User: The target is 3-methyl-2-oxobutanoate hydroxymethyltransferase from Eubacteriales, possibly just one domain of it: MKQTVATLRKMKEEGKKISQLTCYDYTTARLMDEAGIDMILVGDSLGMTMQGYNDTLPVTLDEMIVYGRSVARACQNTFVVIDMPFMSYQISPAQALESAGRIMKEAPGAGAVKLEGGALMAPQIKAITDAGIPVVAHIGMTPQSVNAFGGFKVQGKGEVNAERVLQDALAVQEAGAFAVTLECVPPKLAAL

The starting binder is a nanobody: QVQLVESGGGSVQAGGSLRLSCAASGRTSSLLLLAWFRQAPGKERENVAVILASGSATYYAESVKGRFTISRDNAKNTVYLQMNSLKPEDTAVYYCAADDLEDTSLLIFNAYSYWGQGTQVTVSS

Where do they meet?

Advisor: The binder's CDR3 pairs backbone to backbone with target Phe178, Val180 and Leu182, and sets Phe109 in a largely hydrophobic pocket. CDR2 lies along the target helix spanning Glu163 to Glu174, while binder Arg45, Lys65 and Asp99 form salt bridges with target Glu13, Glu174 and Lys12, respectively. Numbering is sequential along each chain, not by an antibody scheme. All structures and binding changes here are computed, with no measurement to confirm them.

User: Take the starting design as the reference. Is Ala57Trp + Asn110Asp predicted to weaken binding?

Advisor: Yes, greatly, and no reliable complex emerges. Binder Ala57 only grazes target Gln167 and Leu170, and Asn110 grazes Arg9, Glu13 and Gln173. Tryptophan may crowd the helix, or aspartate may repel target Glu13, but the effects can't be separated.

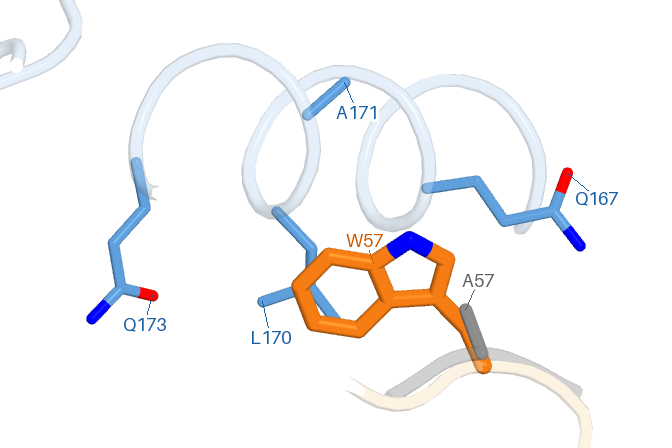
Ala57Trp laid onto the reference pose near Gln167 and Leu170, with the old side chain gray, the new one orange and target residues blue. Only one of the repeated predictions is pictured each time, with dashes for its possible hydrogen bonds; the description keeps to bonds found in a majority of the models.

User: Would Leu31Val leave the binder binding any differently from the reference?

Advisor: No, essentially no differently in the prediction. Neither side chain keeps a steady target contact from this CDR1 position, so the reference stays.

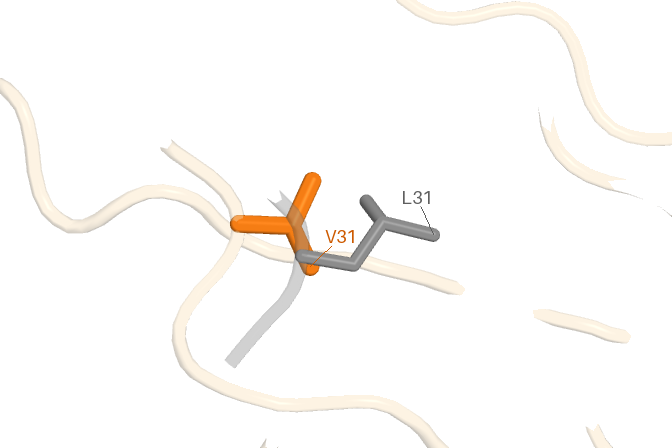
Leu31Val, with no target residue close enough to draw.

User: Does Leu32Glu + Tyr59Ser give better affinity than the reference?

Advisor: No, poorer predicted affinity. In CDR1, Glu32 reaches target Leu166, which Leu32 doesn't steadily touch. In CDR2, Tyr59 rests against target Gln173 and Glu174, whereas serine only brushes Glu174. Binder Asn47 also loses its hydrogen bond to Gln173. Either a charge beside a hydrophobic residue or the lost packing could be responsible.

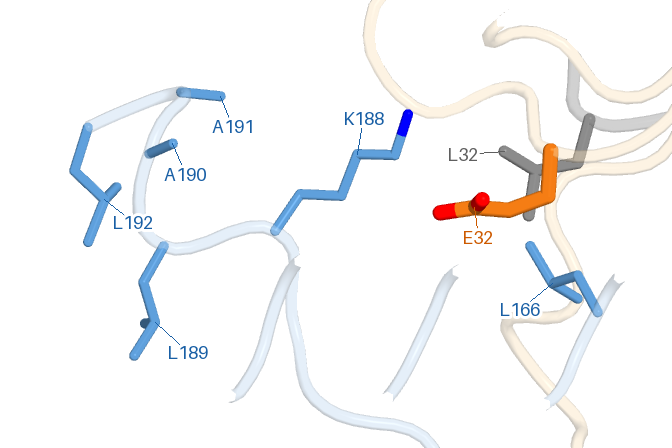
Leu32Glu near target Leu166, Lys188 and Leu189.

User: Would Phe109Tyr be considered an affinity-maturing change?

Advisor: No, it erodes predicted affinity. Both rings lie against target Ala169, Val172, Gln173 and Ala177 through Val180, with backbone hydrogen bonds to Arg9 and Phe178. Tyrosine adds a hydrogen bond to the Ala169 backbone, but that probably doesn't repay burying a hydroxyl in a snug, mostly nonpolar pocket.

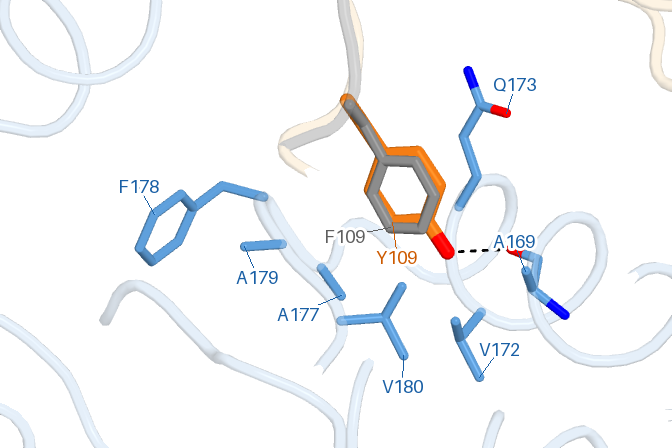
Phe109Tyr among target Ala169, Val172, Gln173 and Val180.

User: If we swap in Phe109Asn, does the binder hold on any differently?

Advisor: Yes, it is predicted to lose much of its hold, with no dependable pose. A small polar amide is presumably a poor replacement for the ring that fills the pocket.

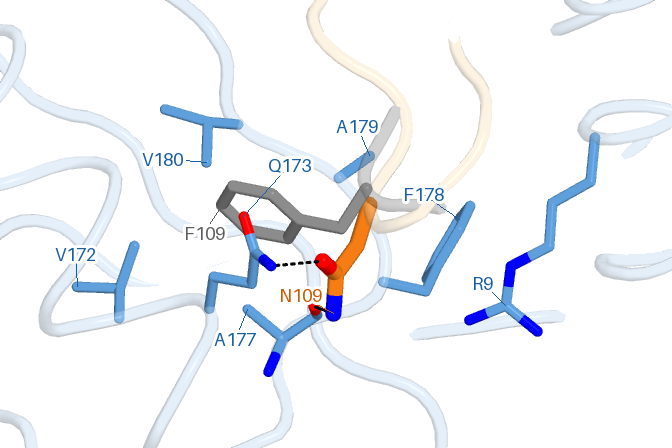
Phe109Asn near target Val172, Gln173 and Val180.

User: Is Thr104Ser expected to weaken binding?

Advisor: No, it is predicted to strengthen it, and this design becomes the reference. In CDR3, Thr104 skims target Leu182, while serine makes no lasting contact. The contacts don't explain the gain, though losing the branched side chain might ease the neighboring backbone pairing.

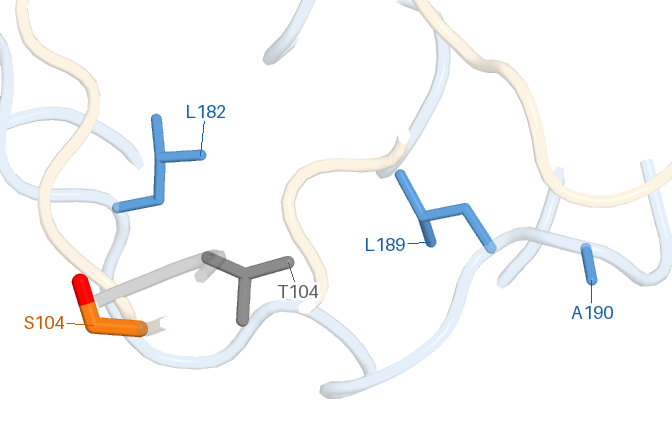
Thr104Ser near target Leu182, Leu189 and Ala190.

User: Would Ser56Pro make it bind any differently from this reference?

Advisor: Yes, far more weakly in the model. Ser56 in CDR2 hydrogen-bonds to target Glu163 and Gln167, while proline merely brushes Glu163. Binder Ser54 also loses its bond to Glu163, and Leu52 its contact with Gln167. Proline has no hydrogen-bond donor and restricts the backbone, so it likely unsettles the whole turn.

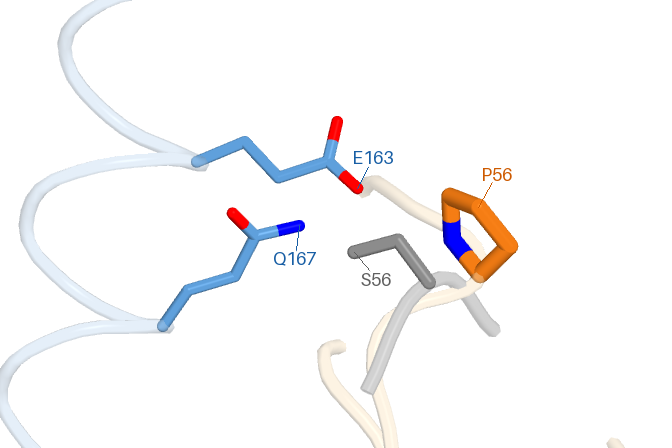
Ser56Pro beside target Glu163 and Gln167.

User: Does Ile108Leu improve affinity over the reference?

Advisor: No, predicted affinity is about equal, so it isn't kept. In CDR3, isoleucine leans on target Leu8 and Arg9, and leucine on Leu8 and Phe178. One hydrophobic contact seems to substitute for another.

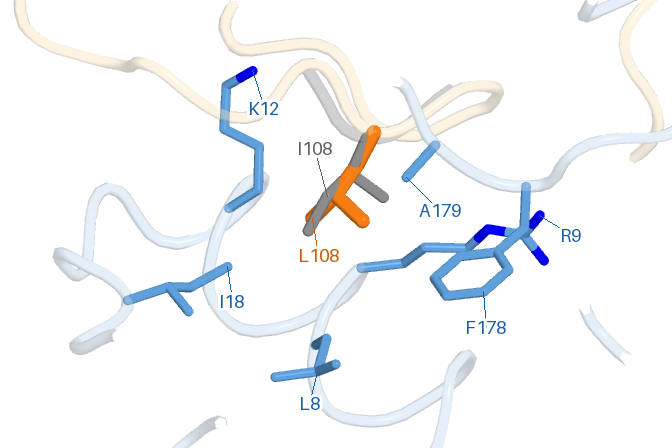
Ile108Leu near target Leu8, Arg9 and Phe178.

User: Would Phe109Trp + Ala111Ser count as affinity maturation?

Advisor: No, predicted affinity erodes sharply, and the binder finds no convincing pose. Tryptophan may be too large for the pocket, while serine adds polarity where binder Ala111 nestles against target Arg9 and Lys12. Either could contribute.

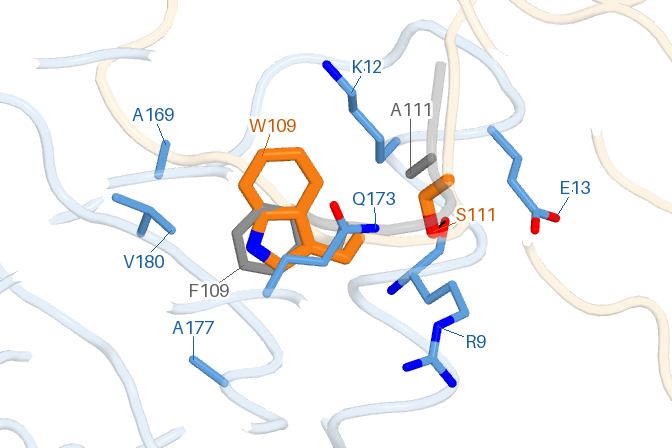
Phe109Trp + Ala111Ser near target Arg9, Lys12, Gln173 and Val180.

User: If we swap in Tyr59Leu, does the hold change?

Advisor: Yes, it is predicted to hold on better, and this becomes the reference, with Ser104 retained. Leucine keeps tyrosine's contacts with target Gln173 and Glu174. Binder Asn110 takes over from Asn47 in hydrogen-bonding to Gln173, and the Ala111 backbone gains a bond to target Lys12. Leucine may cover the helix well enough while letting CDR3 settle more closely.

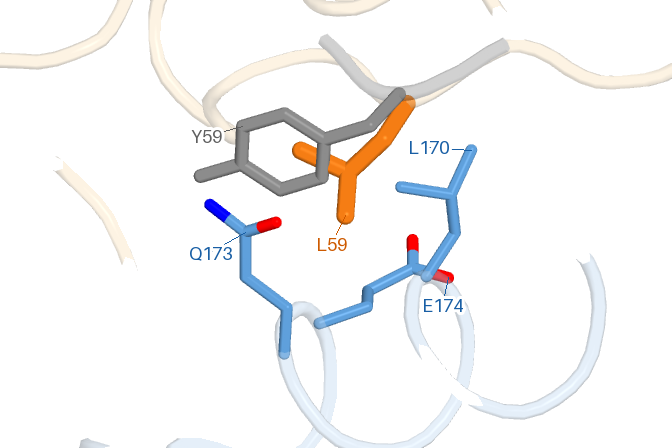
Tyr59Leu beside target Leu170, Gln173 and Glu174.

User: Is Leu106Arg + Phe109Leu predicted to weaken binding?

Advisor: Yes, severely. In CDR3, Leu106 lies against target Met39, whereas arginine hydrogen-bonds to Gln20 and Thr181. Leu109 stays in the pocket but no longer reaches Ala169 or Val172. Binder Ile108 gains contacts with target Lys12 and Ile18, yet Ser105 loses its backbone pairing with Leu182, and Asn110 its bond to Gln173. This design alone can't tell us which mutation is costly.

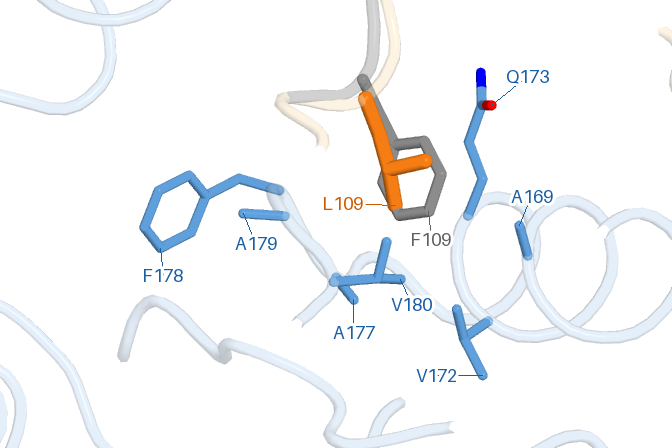
The Phe109Leu half of the pair, near target Gln173, Phe178 and Val180.

User: Would Phe109Ser bind any differently from the reference?

Advisor: Yes, much more weakly, according to the prediction. Serine hydrogen-bonds to the backbone of target Ala177 and Phe178 but gives up the packing with Ala169, Val172, Ala179 and Val180. Binder Leu106 leaves target Met39, and the bonds from Asn110 and Ala111 disappear. Polar contacts apparently can't compensate for an underfilled pocket.

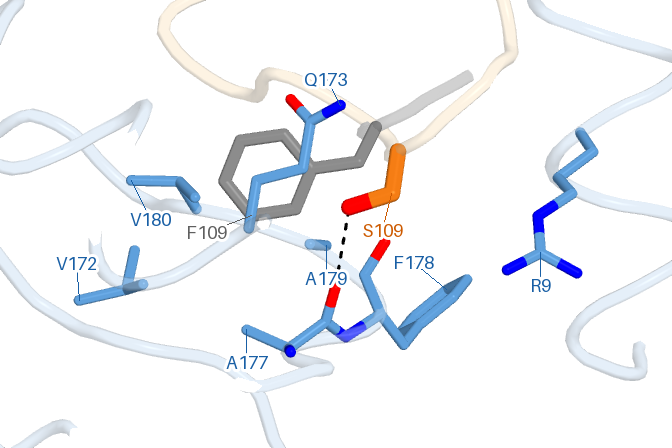
Phe109Ser near target Ala177, Phe178 and Val180.

User: Does Tyr112Arg give better affinity?

Advisor: No, far poorer predicted affinity, without a trustworthy pose. Tyr112 in CDR3 only just touches target Glu13, so its contacts don't explain this. The ring may support the loop's shape, or arginine may sit badly near the target's lysines.

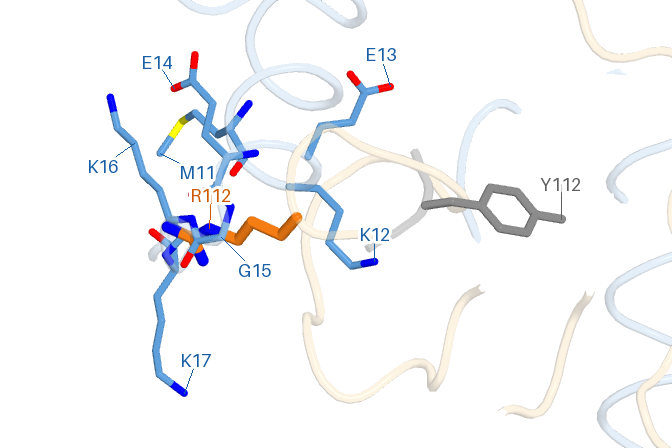
Tyr112Arg laid onto the reference pose near target Lys12, Glu13 and Lys16.

User: Would Leu101Val + Phe109Leu be an affinity-maturing change?

Advisor: Yes, it matures predicted affinity, and both mutations join Leu59 and Ser104 in the new reference. CDR3 position 101 grazes target Leu166 before and after. Leu109 again lets go of Ala169 and Val172 but keeps the other pocket contacts and its backbone bonds. Binder Leu106 shifts from target Met39 to Ile18, and Ile108 trades Leu8 for Lys12 and Ile18.

Neither mutation can be credited alone. Still, leucine evidently can serve at 109, which suggests Arg106 is the liability in the earlier pair.

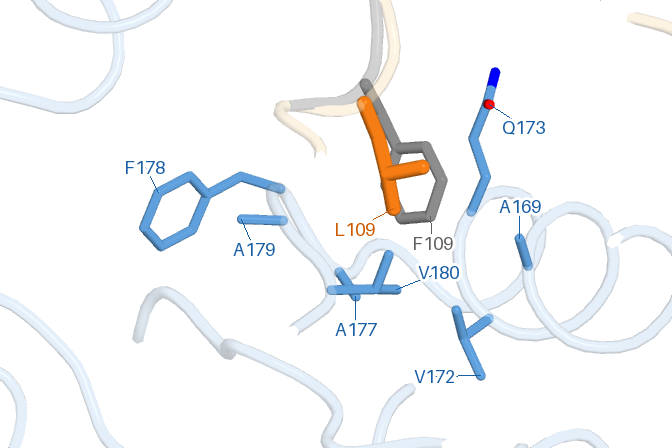
Phe109Leu, here paired with Leu101Val, near target Gln173, Ala177 and Val180.

User: If we swap in Asp99Glu + Val101Met, does the binder hold on any differently?

Advisor: Yes, its predicted hold is far weaker. Glu99 preserves the salt bridge to target Lys12, Met101 reaches Leu182 instead of skimming Leu166, and binder Leu106 regains Met39. These contacts don't account for the drop. Either longer side chain might strain CDR3.

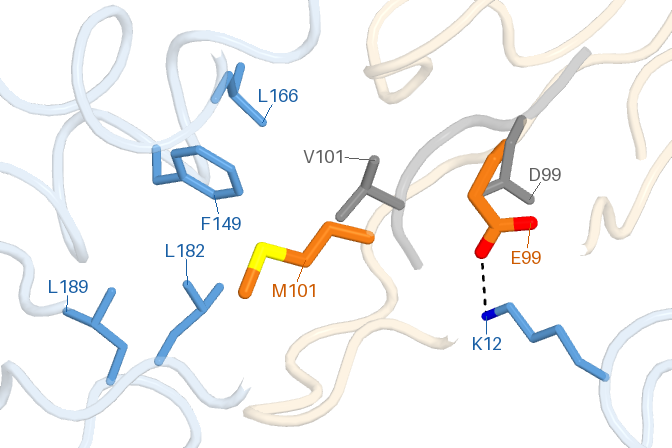
Asp99Glu + Val101Met near target Lys12, Leu166 and Leu182.

User: Is Leu32Phe expected to weaken binding?

Advisor: Yes, by a large predicted margin. In this reference, binder Leu32 rests on target Leu166, and phenylalanine does too. Binder Leu106 loses target Ile18, while Ile108 gains a backbone bond to Lys12. The bulkier ring may nudge CDR3 out of place, though the contacts leave the cause uncertain.

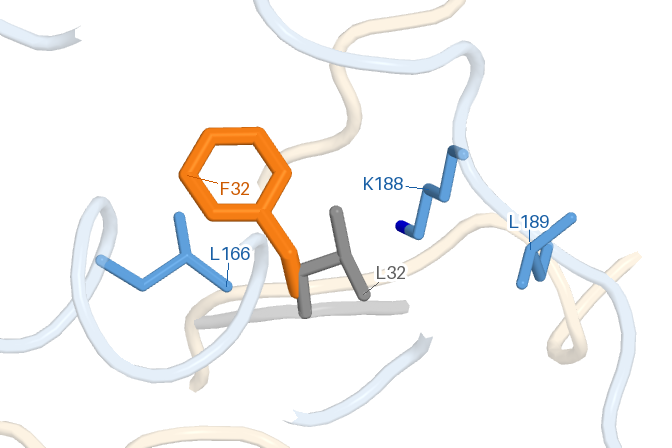
Leu32Phe near target Leu166, Lys188 and Leu189.

User: Which design is best overall?

Advisor: The one with Tyr59Leu + Leu101Val + Thr104Ser + Phe109Leu, which has a confidently modelled interface and far stronger predicted binding than the start: QVQLVESGGGSVQAGGSLRLSCAASGRTSSLLLLAWFRQAPGKERENVAVILASGSATLYAESVKGRFTISRDNAKNTVYLQMNSLKPEDTAVYYCAADDVEDSSLLILNAYSYWGQGTQVTVSS

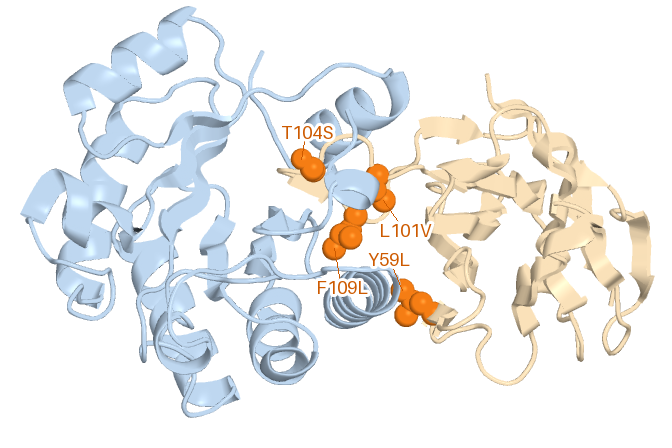
The final complex, with the target pale blue, the binder pale orange and side chains that differ from the start as orange spheres.

User: So what does this target want from a binder?

Advisor: The predictions favor a CDR3 whose positions 105, 107 and 109 pair with the backbone of target Leu182, Val180 and Phe178. Binder position 109 needs a nonpolar side chain of moderate size: phenylalanine, or leucine as seen alongside Val101. Tyrosine fares worse, and asparagine and serine far worse. The favored design also has hydrophobic residues at 106 to 108, serine at 104, Asn110 bonding to target Gln173 and Ala111 against Lys12.

Along the target's Glu163 to Glu174 helix, the predictions favor hydrogen-bonding serines at binder 54 and 56, with aliphatic side chains at 32, 50, 52 and 59. Binder Arg45, Lys65 and Asp99 supply complementary charges.

They argue against proline at 56, phenylalanine at 32 and arginine at 112. Tryptophan at 57 or 109, arginine at 106 and longer side chains at 99 and 101 are suspect too, though seen only in pairs. Extra hydrogen bonds don't ensure better predicted binding here, especially when they replace nonpolar packing.